# Reading a minibinder interface on a Stenotrophomonas LysR-type protein

The surface our binder covers has an exposed strand edge, loops beside it, and a helical face mixing hydrophobic and charged side chains. It belongs to a LysR substrate-binding domain-containing protein from Stenotrophomonas.

Target sequence: MQRDELAILHLLPEELGGTCAAENRVFVPPWVAAQKRSIDLLTVLPMMRAGKLNRYSAVPVFRGSSFVPAEIAIHAQDPAGFATTIDIW

Starting binder, 91 residues: SAAVYYPEDVEVQNLPGGRQLVTFTLRPRGPVELTDAEKARDLWMIVRHFEEKRRRAPSGRLSPSDEQKYQFYLAMAREYERLAEEERRAQ

Computed backbone of the complex, before any changes:
Amino acid sequence: MQRDELAILHLLPEELGGTCAAENRVFVPPWVAAQKRSIDLLTVLPMMRAGKLNRYSAVPVFRGSSFVPAEIAIHAQDPAGFATTIDIW
Amino acid sequence: SAAVYYPEDVEVQNLPGGRQLVTFTLRPRGPVELTDAEKARDLWMIVRHFEEKRRRAPSGRLSPSDEQKYQFYLAMAREYERLAEEERRAQ
């Protein structure tokens, strides 16, 4: 059961101002949630607190009929820049 | 999570073949309090994912991009594990 479990991931985490709106939620494997949390809290948040990032965007990319994204493209900017992609499937 | 609302500067754009591009102005809502042990646990989960991906690959190797990510997360997992052990010993 748990090894087949999906986690609900907020594209913009609550710590950075995200909400529970449907547009901000995706279903992902737990390791994806762990990687996203690492990116957001260990990289993006410190840069934001240093004044280096003020804009954040996330693009979940879906393939076929799956409701689980195949990748999540993350960009944060203004005035600095940061970009990474989580390859899920 | 219901206690947090979208920032007023949210922009939503529909993308071909995908769902939506959601762009936010960043506004921190409070302190983030992951312990070093919690960080290490997350990082080891990511490392195990890359190890499994390598094992399943027909070549037995990760792509160059995935290899770089693997090495980055492995280094982070080891460092936060070390820090968590140091915190326990200081208690």

The binder's second strand pairs with the target strand around Tyr56, the following loop passes target Leu16 and Met48, and two binder helices meet the helical face from target Pro30 to Leu42. All structures and binding effects here are computed estimates that experiments would have to confirm.

Mutations always refer to the binder. Each design is made from, and compared with, the best one so far, which we call the template.

## The second strand and its loop

We begin with L26A and P28E, both in the loop. Leu26 lies among target Leu16, Met48, Leu53 and Tyr56 and makes a backbone hydrogen bond with Asn54, while Pro28 rests on target Met48. The variant should bind more tightly than the starting design, according to the prediction, and becomes the template. Ala26 has no lasting contact and Glu28 only grazes target Arg49. An acid near that arginine may help, but the contacts do not explain the gain.

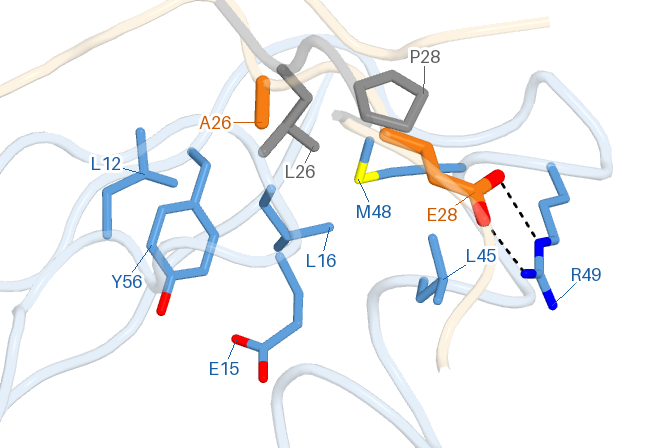
L26A and P28E near target Leu16, Met48, Arg49 and Tyr56, with old side chains in gray, new ones in orange and target residues in blue. In every panel, a dashed line is a polar contact in that particular model; the text follows the consensus of the predictions, so the two can differ.

Next come F24V in the strand and G30P in the loop. In this template Phe24 only brushes target Asn54, and Gly30 has no consistent partner. The binder with both is predicted to underperform the template. It moves on the target, and neither new residue holds a contact. Lost bulk or a stiffer loop could be responsible.

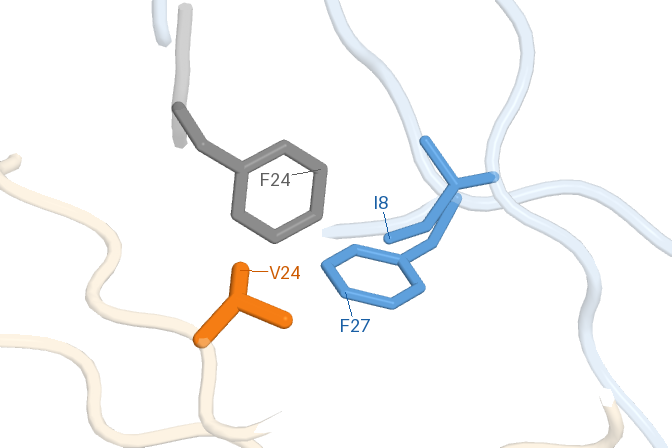
F24V with target Ile8 and Phe27, the old binder superimposed on the new pose.

## The first helix and the neighboring strand

L21D changes a strand residue with no stable contact. It comes with D42N in the first helix, where Asp42 touches target Ala34 and forms a salt bridge with Arg37. The pair appears detrimental to predicted binding. The binder docks differently, with Asp21 against target Leu16 and Asn42 hydrogen-bonded to the backbone of target Ser66 and Phe67. Neutral asparagine cannot form the salt bridge, which may have helped fix the orientation.

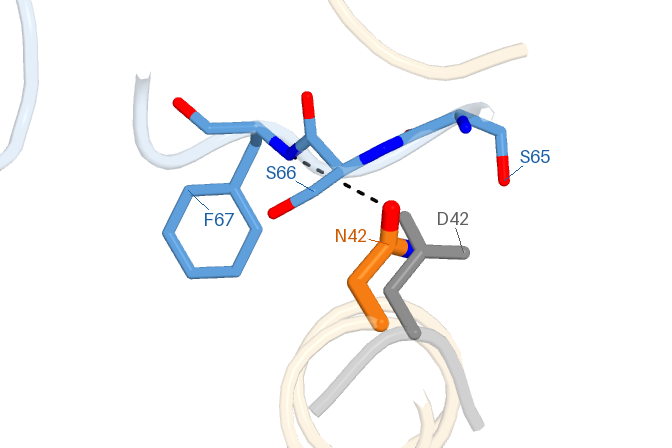
D42N with target Ser65, Ser66 and Phe67, the old binder overlaid on the new pose.

F24Y, I46A and M76L span the strand and both helices. Phe24 skims target Asn54, Ile46 sits against target Ala34 and Gln35, and Met76 meets target Leu42. This variant is expected to bind far less tightly than the template. No reliable arrangement emerges, so we cannot separate the effects of an added hydroxyl, a shortened side chain and a newly branched one.

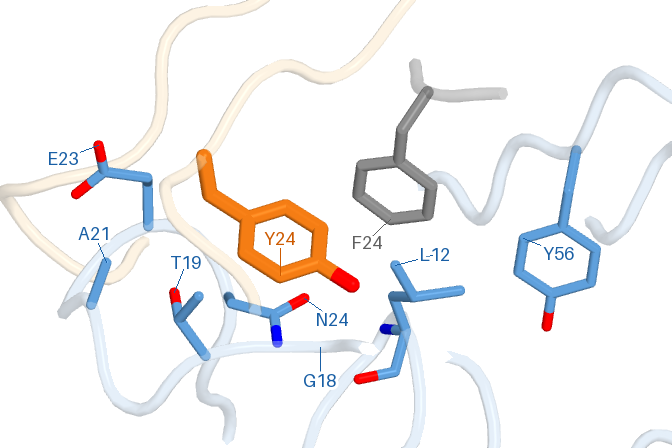
F24Y near target Leu12, Asn24 and Tyr56, the variant placed on the earlier design's pose.

Now take E11D, R27V and L34E. Glu11 in the first strand and Arg27 in the loop currently lack steady partners, while Leu34, just before the first helix, leans on target Leu41. The binder with all three roughly matches the template in predicted binding, and the template stays. In a shifted pose, Glu34 still touches Leu41 and adds a salt bridge to target Arg37, Val27 bonds to the backbone of target Gly17, and binder Leu43 reaches target Leu42. New contacts need not bring a net gain, perhaps because a charged group pays to shed water.

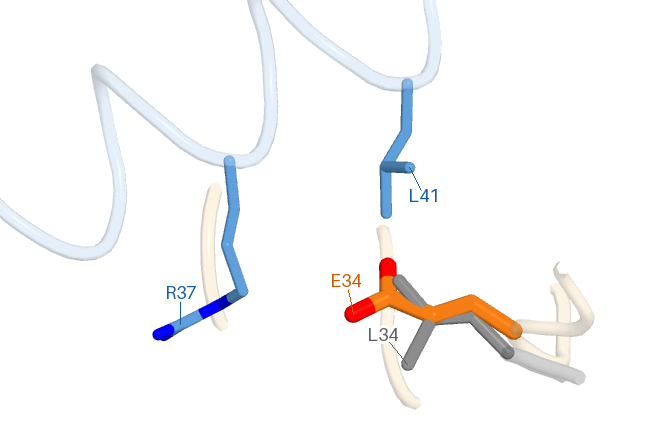
L34E beside target Arg37 and Leu41.

H49F stands alone, replacing a histidine of the first helix that rests against target Trp31. It appears strongly detrimental to predicted binding. The complex can no longer be modelled with confidence. Both side chains are aromatic, so histidine's smaller ring or its polar nitrogens probably matter here.

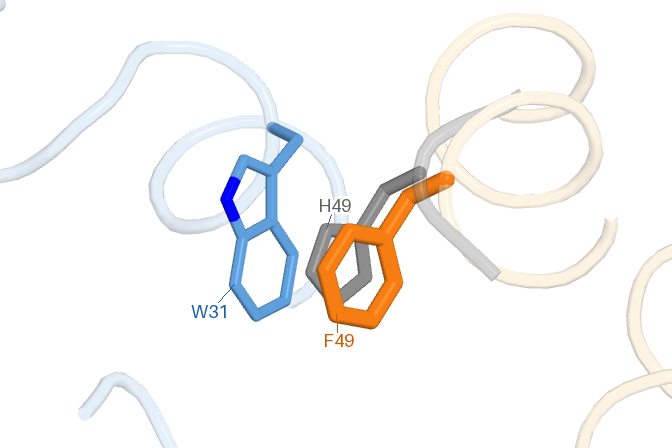
H49F next to target Trp31.

I46V removes one carbon from the side chain facing target Ala34 and Gln35. The I46V variant should bind more tightly, by the computed estimate, and becomes the template. Val46 keeps both partners, while the binder resettles and its Leu43 meets target Leu42. A slightly smaller branched residue may let the helices fit together better.

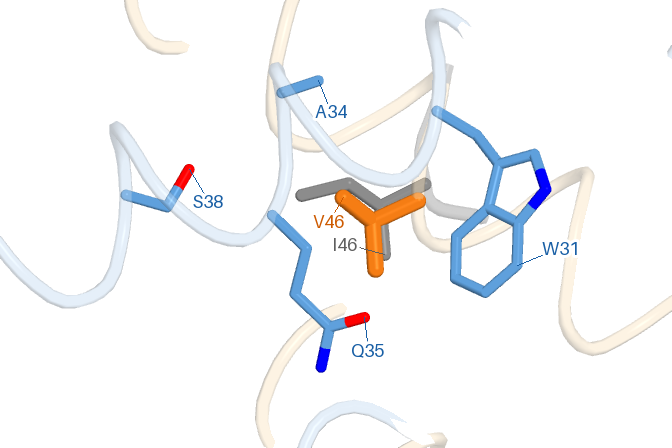
I46V among target Trp31, Ala34, Gln35 and Ser38.

The next design combines A2L, V22E and H49F. Ala2 near the N-terminus has no regular contact, Val22 in the strand lightly touches target Tyr56 and Ser57, and His49 lies on target Trp31. This binder is predicted to underperform the template. It adopts another orientation, with Leu2 still free, Glu22 forming a salt bridge to target Arg55 and a backbone bond to Tyr56, and Phe49 against target Arg63 and Trp89. Phenylalanine again fails to hold the Trp31 site, though the other mutations may contribute.

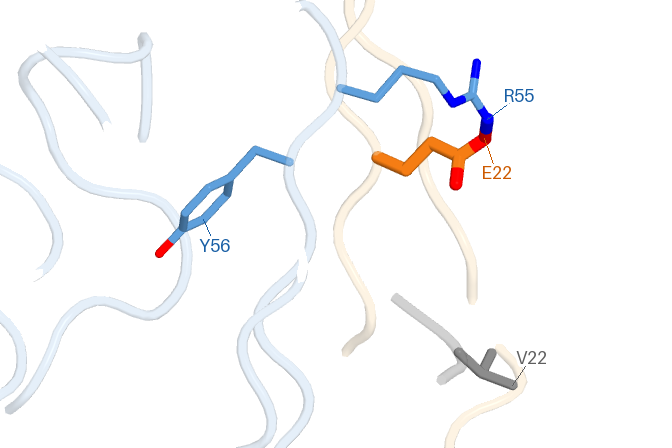
V22E with target Arg55 and Tyr56, the old binder superimposed on the new pose.

R19P, L34S and D42R follow. Arg19 in the strand just reaches target Pro60, Leu34 touches target Leu41, and Asp42 pairs with target Arg37. The combination appears very harmful to predicted binding, and no dependable pose is found. Each change is suspect: proline removes a strand's backbone NH, serine gives up hydrophobic surface, and arginine puts a positive charge opposite Arg37.

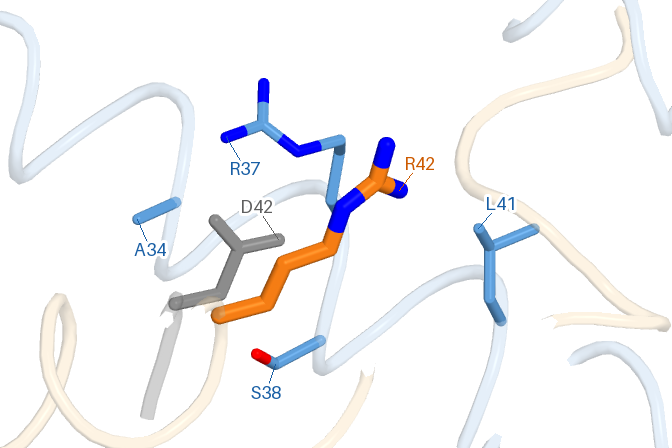
D42R near target Ala34, Arg37, Ser38 and Leu41, the variant placed on the earlier design's pose.

## The N-terminal end, the strand and the loop

S1A alters the free N-terminal residue, and F24L replaces a ring that, in the present template, lies against target Leu12 and Tyr56. The variant is expected to bind less tightly than the template. The binder slides, and neither new residue keeps a contact. Since Ser1 had none to lose, the missing ring is the likelier cause.

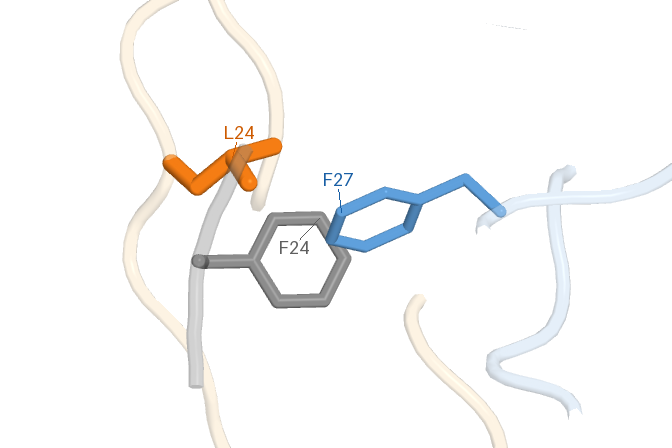
F24L with target Phe27, the old binder overlaid on the new pose.

Y6W enlarges a loop residue touching target Gly17, while L43I reshapes the helix residue against target Leu42. The binder with both falls short of the template in the prediction. As it repositions, Trp6 finds target Ala21, Glu23 and Asn24, and binder Arg27 bonds to the Gly17 backbone. However, Ile43 only grazes target Ser38 and Leu42, and binder Met76 loses Leu42. Poorer coverage of that leucine may outweigh the gains.

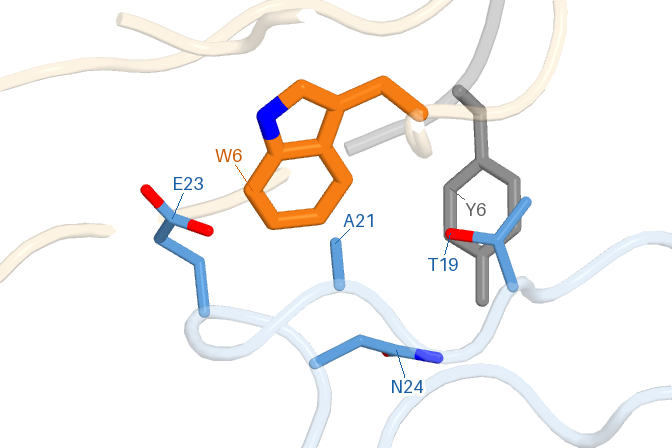
Y6W near target Thr19, Ala21, Glu23 and Asn24, the old binder superimposed on the new pose.

A2G changes a residue with no steady partner, and A26L restores the original leucine where alanine now offers only a backbone bond to target Asn54. The pair appears beneficial to predicted binding and gives us a new template. Leu26 keeps that bond and nestles among target Leu12, Val44, Met48, Leu53 and Tyr56. The pose adjusts, bringing binder Tyr5 and Phe24 to target Thr19. Gly2 stays free, so filling the hydrophobic pocket is the probable reason. In hindsight, the first design may have gained through Glu28 despite losing this leucine.

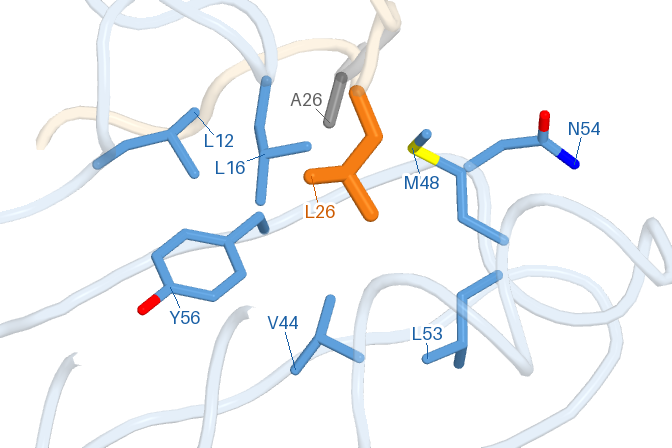
A26L amid target Leu12, Leu16, Val44, Met48, Leu53, Asn54 and Tyr56.

E28W, by itself, replaces a glutamate that now lies on target Met48 and forms a salt bridge with Arg49. The E28W variant should bind far less tightly, the modelling suggests. Trp28 touches Arg49 but cannot balance its charge. The binder is displaced, and its Tyr5 leaves target Thr19 while its Glu11 and Thr23 leave target Arg55. Lost charge and added bulk probably both hurt.

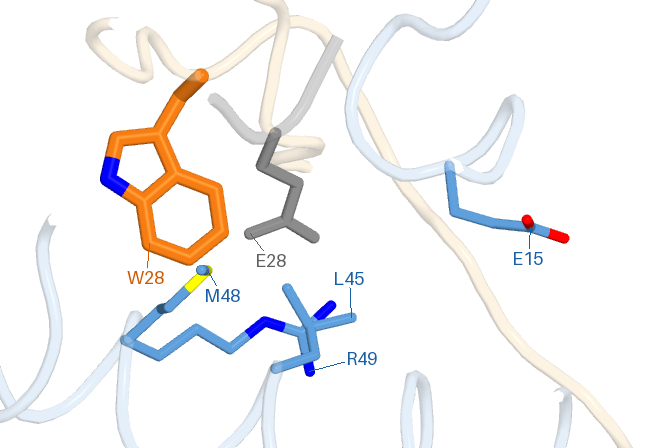
E28W near target Glu15, Leu45, Met48 and Arg49.

## The second helix and the loop before it

A57S adds a hydroxyl in the loop between the helices, where alanine makes no lasting contact. The binder with A57S is predicted to match the template, which we keep. Ser57 of the binder is likewise unengaged, consistent with a position away from the interface, and the loss of binder Phe24's contact with target Thr19 seems to cost little.

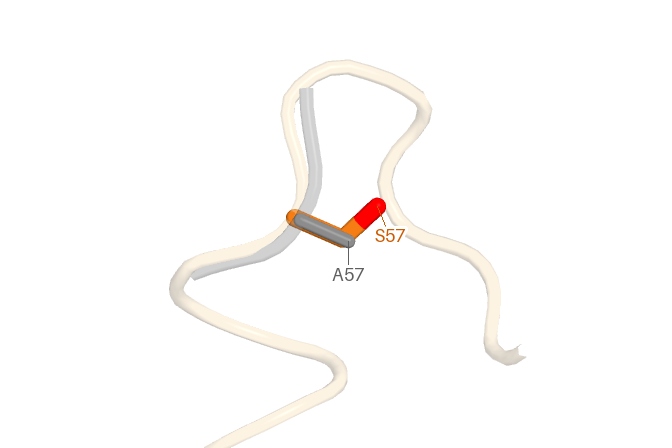
A57S, with no target residue close enough to draw.

E28N and Y73H affect separate patches. Glu28 engages target Met48 and Arg49, while Tyr73 in the second helix lies against target Gln35 and hydrogen-bonds to it. Together they appear severely detrimental to predicted binding, leaving no trustworthy pose. Asparagine lacks the negative charge and histidine lacks tyrosine's reach, so either or both may be responsible.

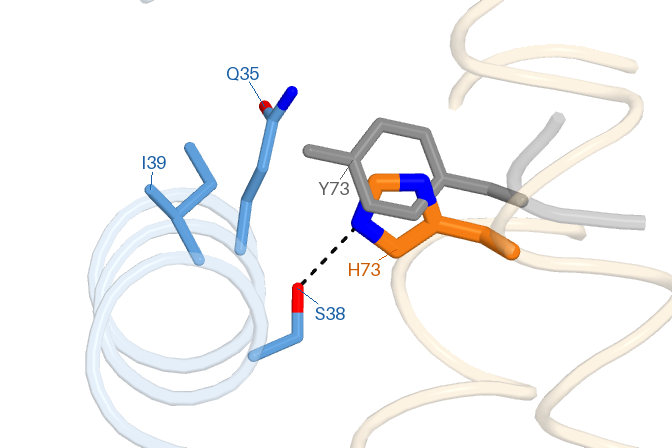
Y73H near target Gln35, Ser38 and Ile39.

## Along the strand edge

Consider F24H with L26Y. Phe24 touches target Leu12, Gly18, Thr19 and Asn24 and pairs with the Tyr56 backbone, while Leu26 fills the pocket by target Val44 and Met48. The variant is expected to bind less tightly than the template. His24 retains only Leu12, and Tyr26 meets target Leu16, Met48 and Asn54. Both lose their backbone bonds as the binder moves, and binder Thr25 releases target Arg55. These more polar rings probably fit the hydrophobic site poorly and disturb the strand pairing.

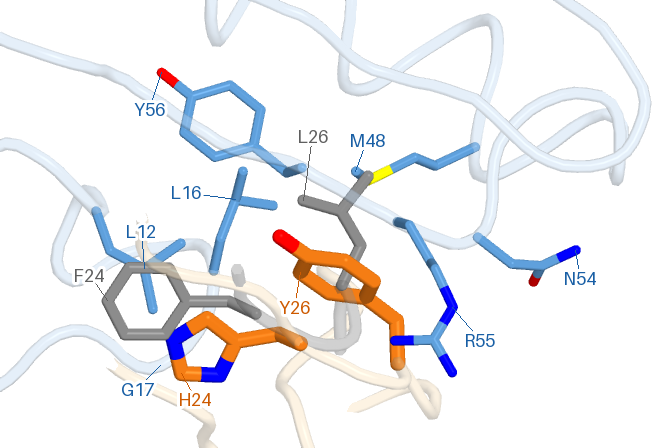
L26Y and F24H near target Leu12, Leu16, Met48, Asn54 and Tyr56.

T23W, E28D and S59G come together. Thr23 in the strand touches target Arg55 and Ser57, Glu28 pairs with target Arg49 beside Met48, and Ser59 between the helices has no stable contact. This binder is predicted to outbind the template and replaces it. Trp23 spreads across target Arg55, Tyr56, Ser57, His75 and Gln77, Asp28 preserves the salt bridge, and Gly59 remains free. Binder Val22 and Gly30 gain backbone hydrogen bonds to target Ser57 and Arg49, respectively, although contacts with target Gly18 and Thr19 disappear. The broad indole is a plausible source of the gain, but no design isolates it.

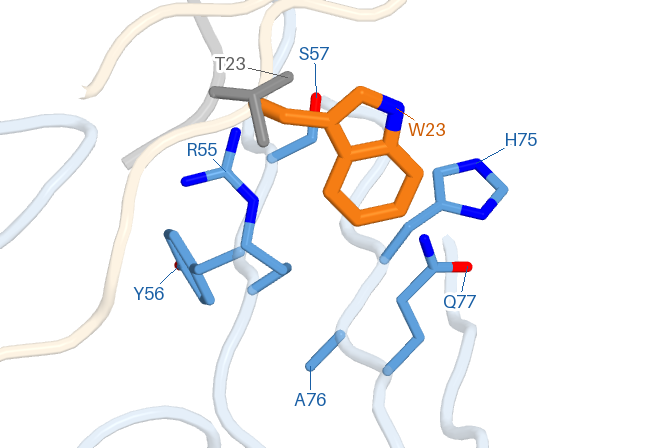
T23W against target Arg55, Tyr56, Ser57, His75, Ala76 and Gln77.

## The interface as a whole

That last design is the best overall, with a confidently modelled interface and far better predicted binding than the start. It carries A2G, T23W, P28D, I46V and S59G, with Leu26 restored.

Final binder: SGAVYYPEDVEVQNLPGGRQLVWFTLRDRGPVELTDAEKARDLWMVVRHFEEKRRRAPGGRLSPSDEQKYQFYLAMAREYERLAEEERRAQ

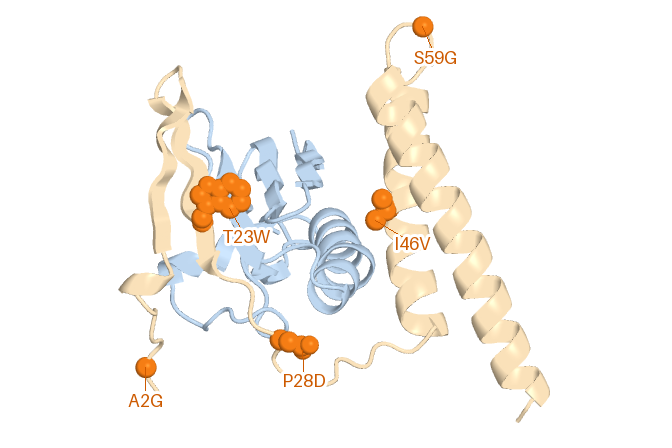
The final complex, target in pale blue and binder in pale orange, with side chains that differ from the start as orange spheres.

Along the strand edge, the predictions favor backbone pairing with target Asn54 and Tyr56, supported by phenylalanine at binder position 24 and leucine at 26. Every design replacing Phe24 fares worse, though always alongside other mutations. Position 23 accommodates a large aromatic reaching target His75 and Gln77, and position 28 seems to want an acid facing target Arg49.

On the helical face, the favored binder keeps Asp42 opposite target Arg37, a compact Val46 by target Ala34, His49 on target Trp31 and Tyr73 at target Gln35, with Leu43 and Met76 covering target Leu42.

The clearest things to avoid, each tested alone, are tryptophan at binder position 28 and phenylalanine at 49. With less certainty, the predictions also disfavor removing the negative charge at 28 or 42, and putting polar rings into the hydrophobic site at 24 and 26.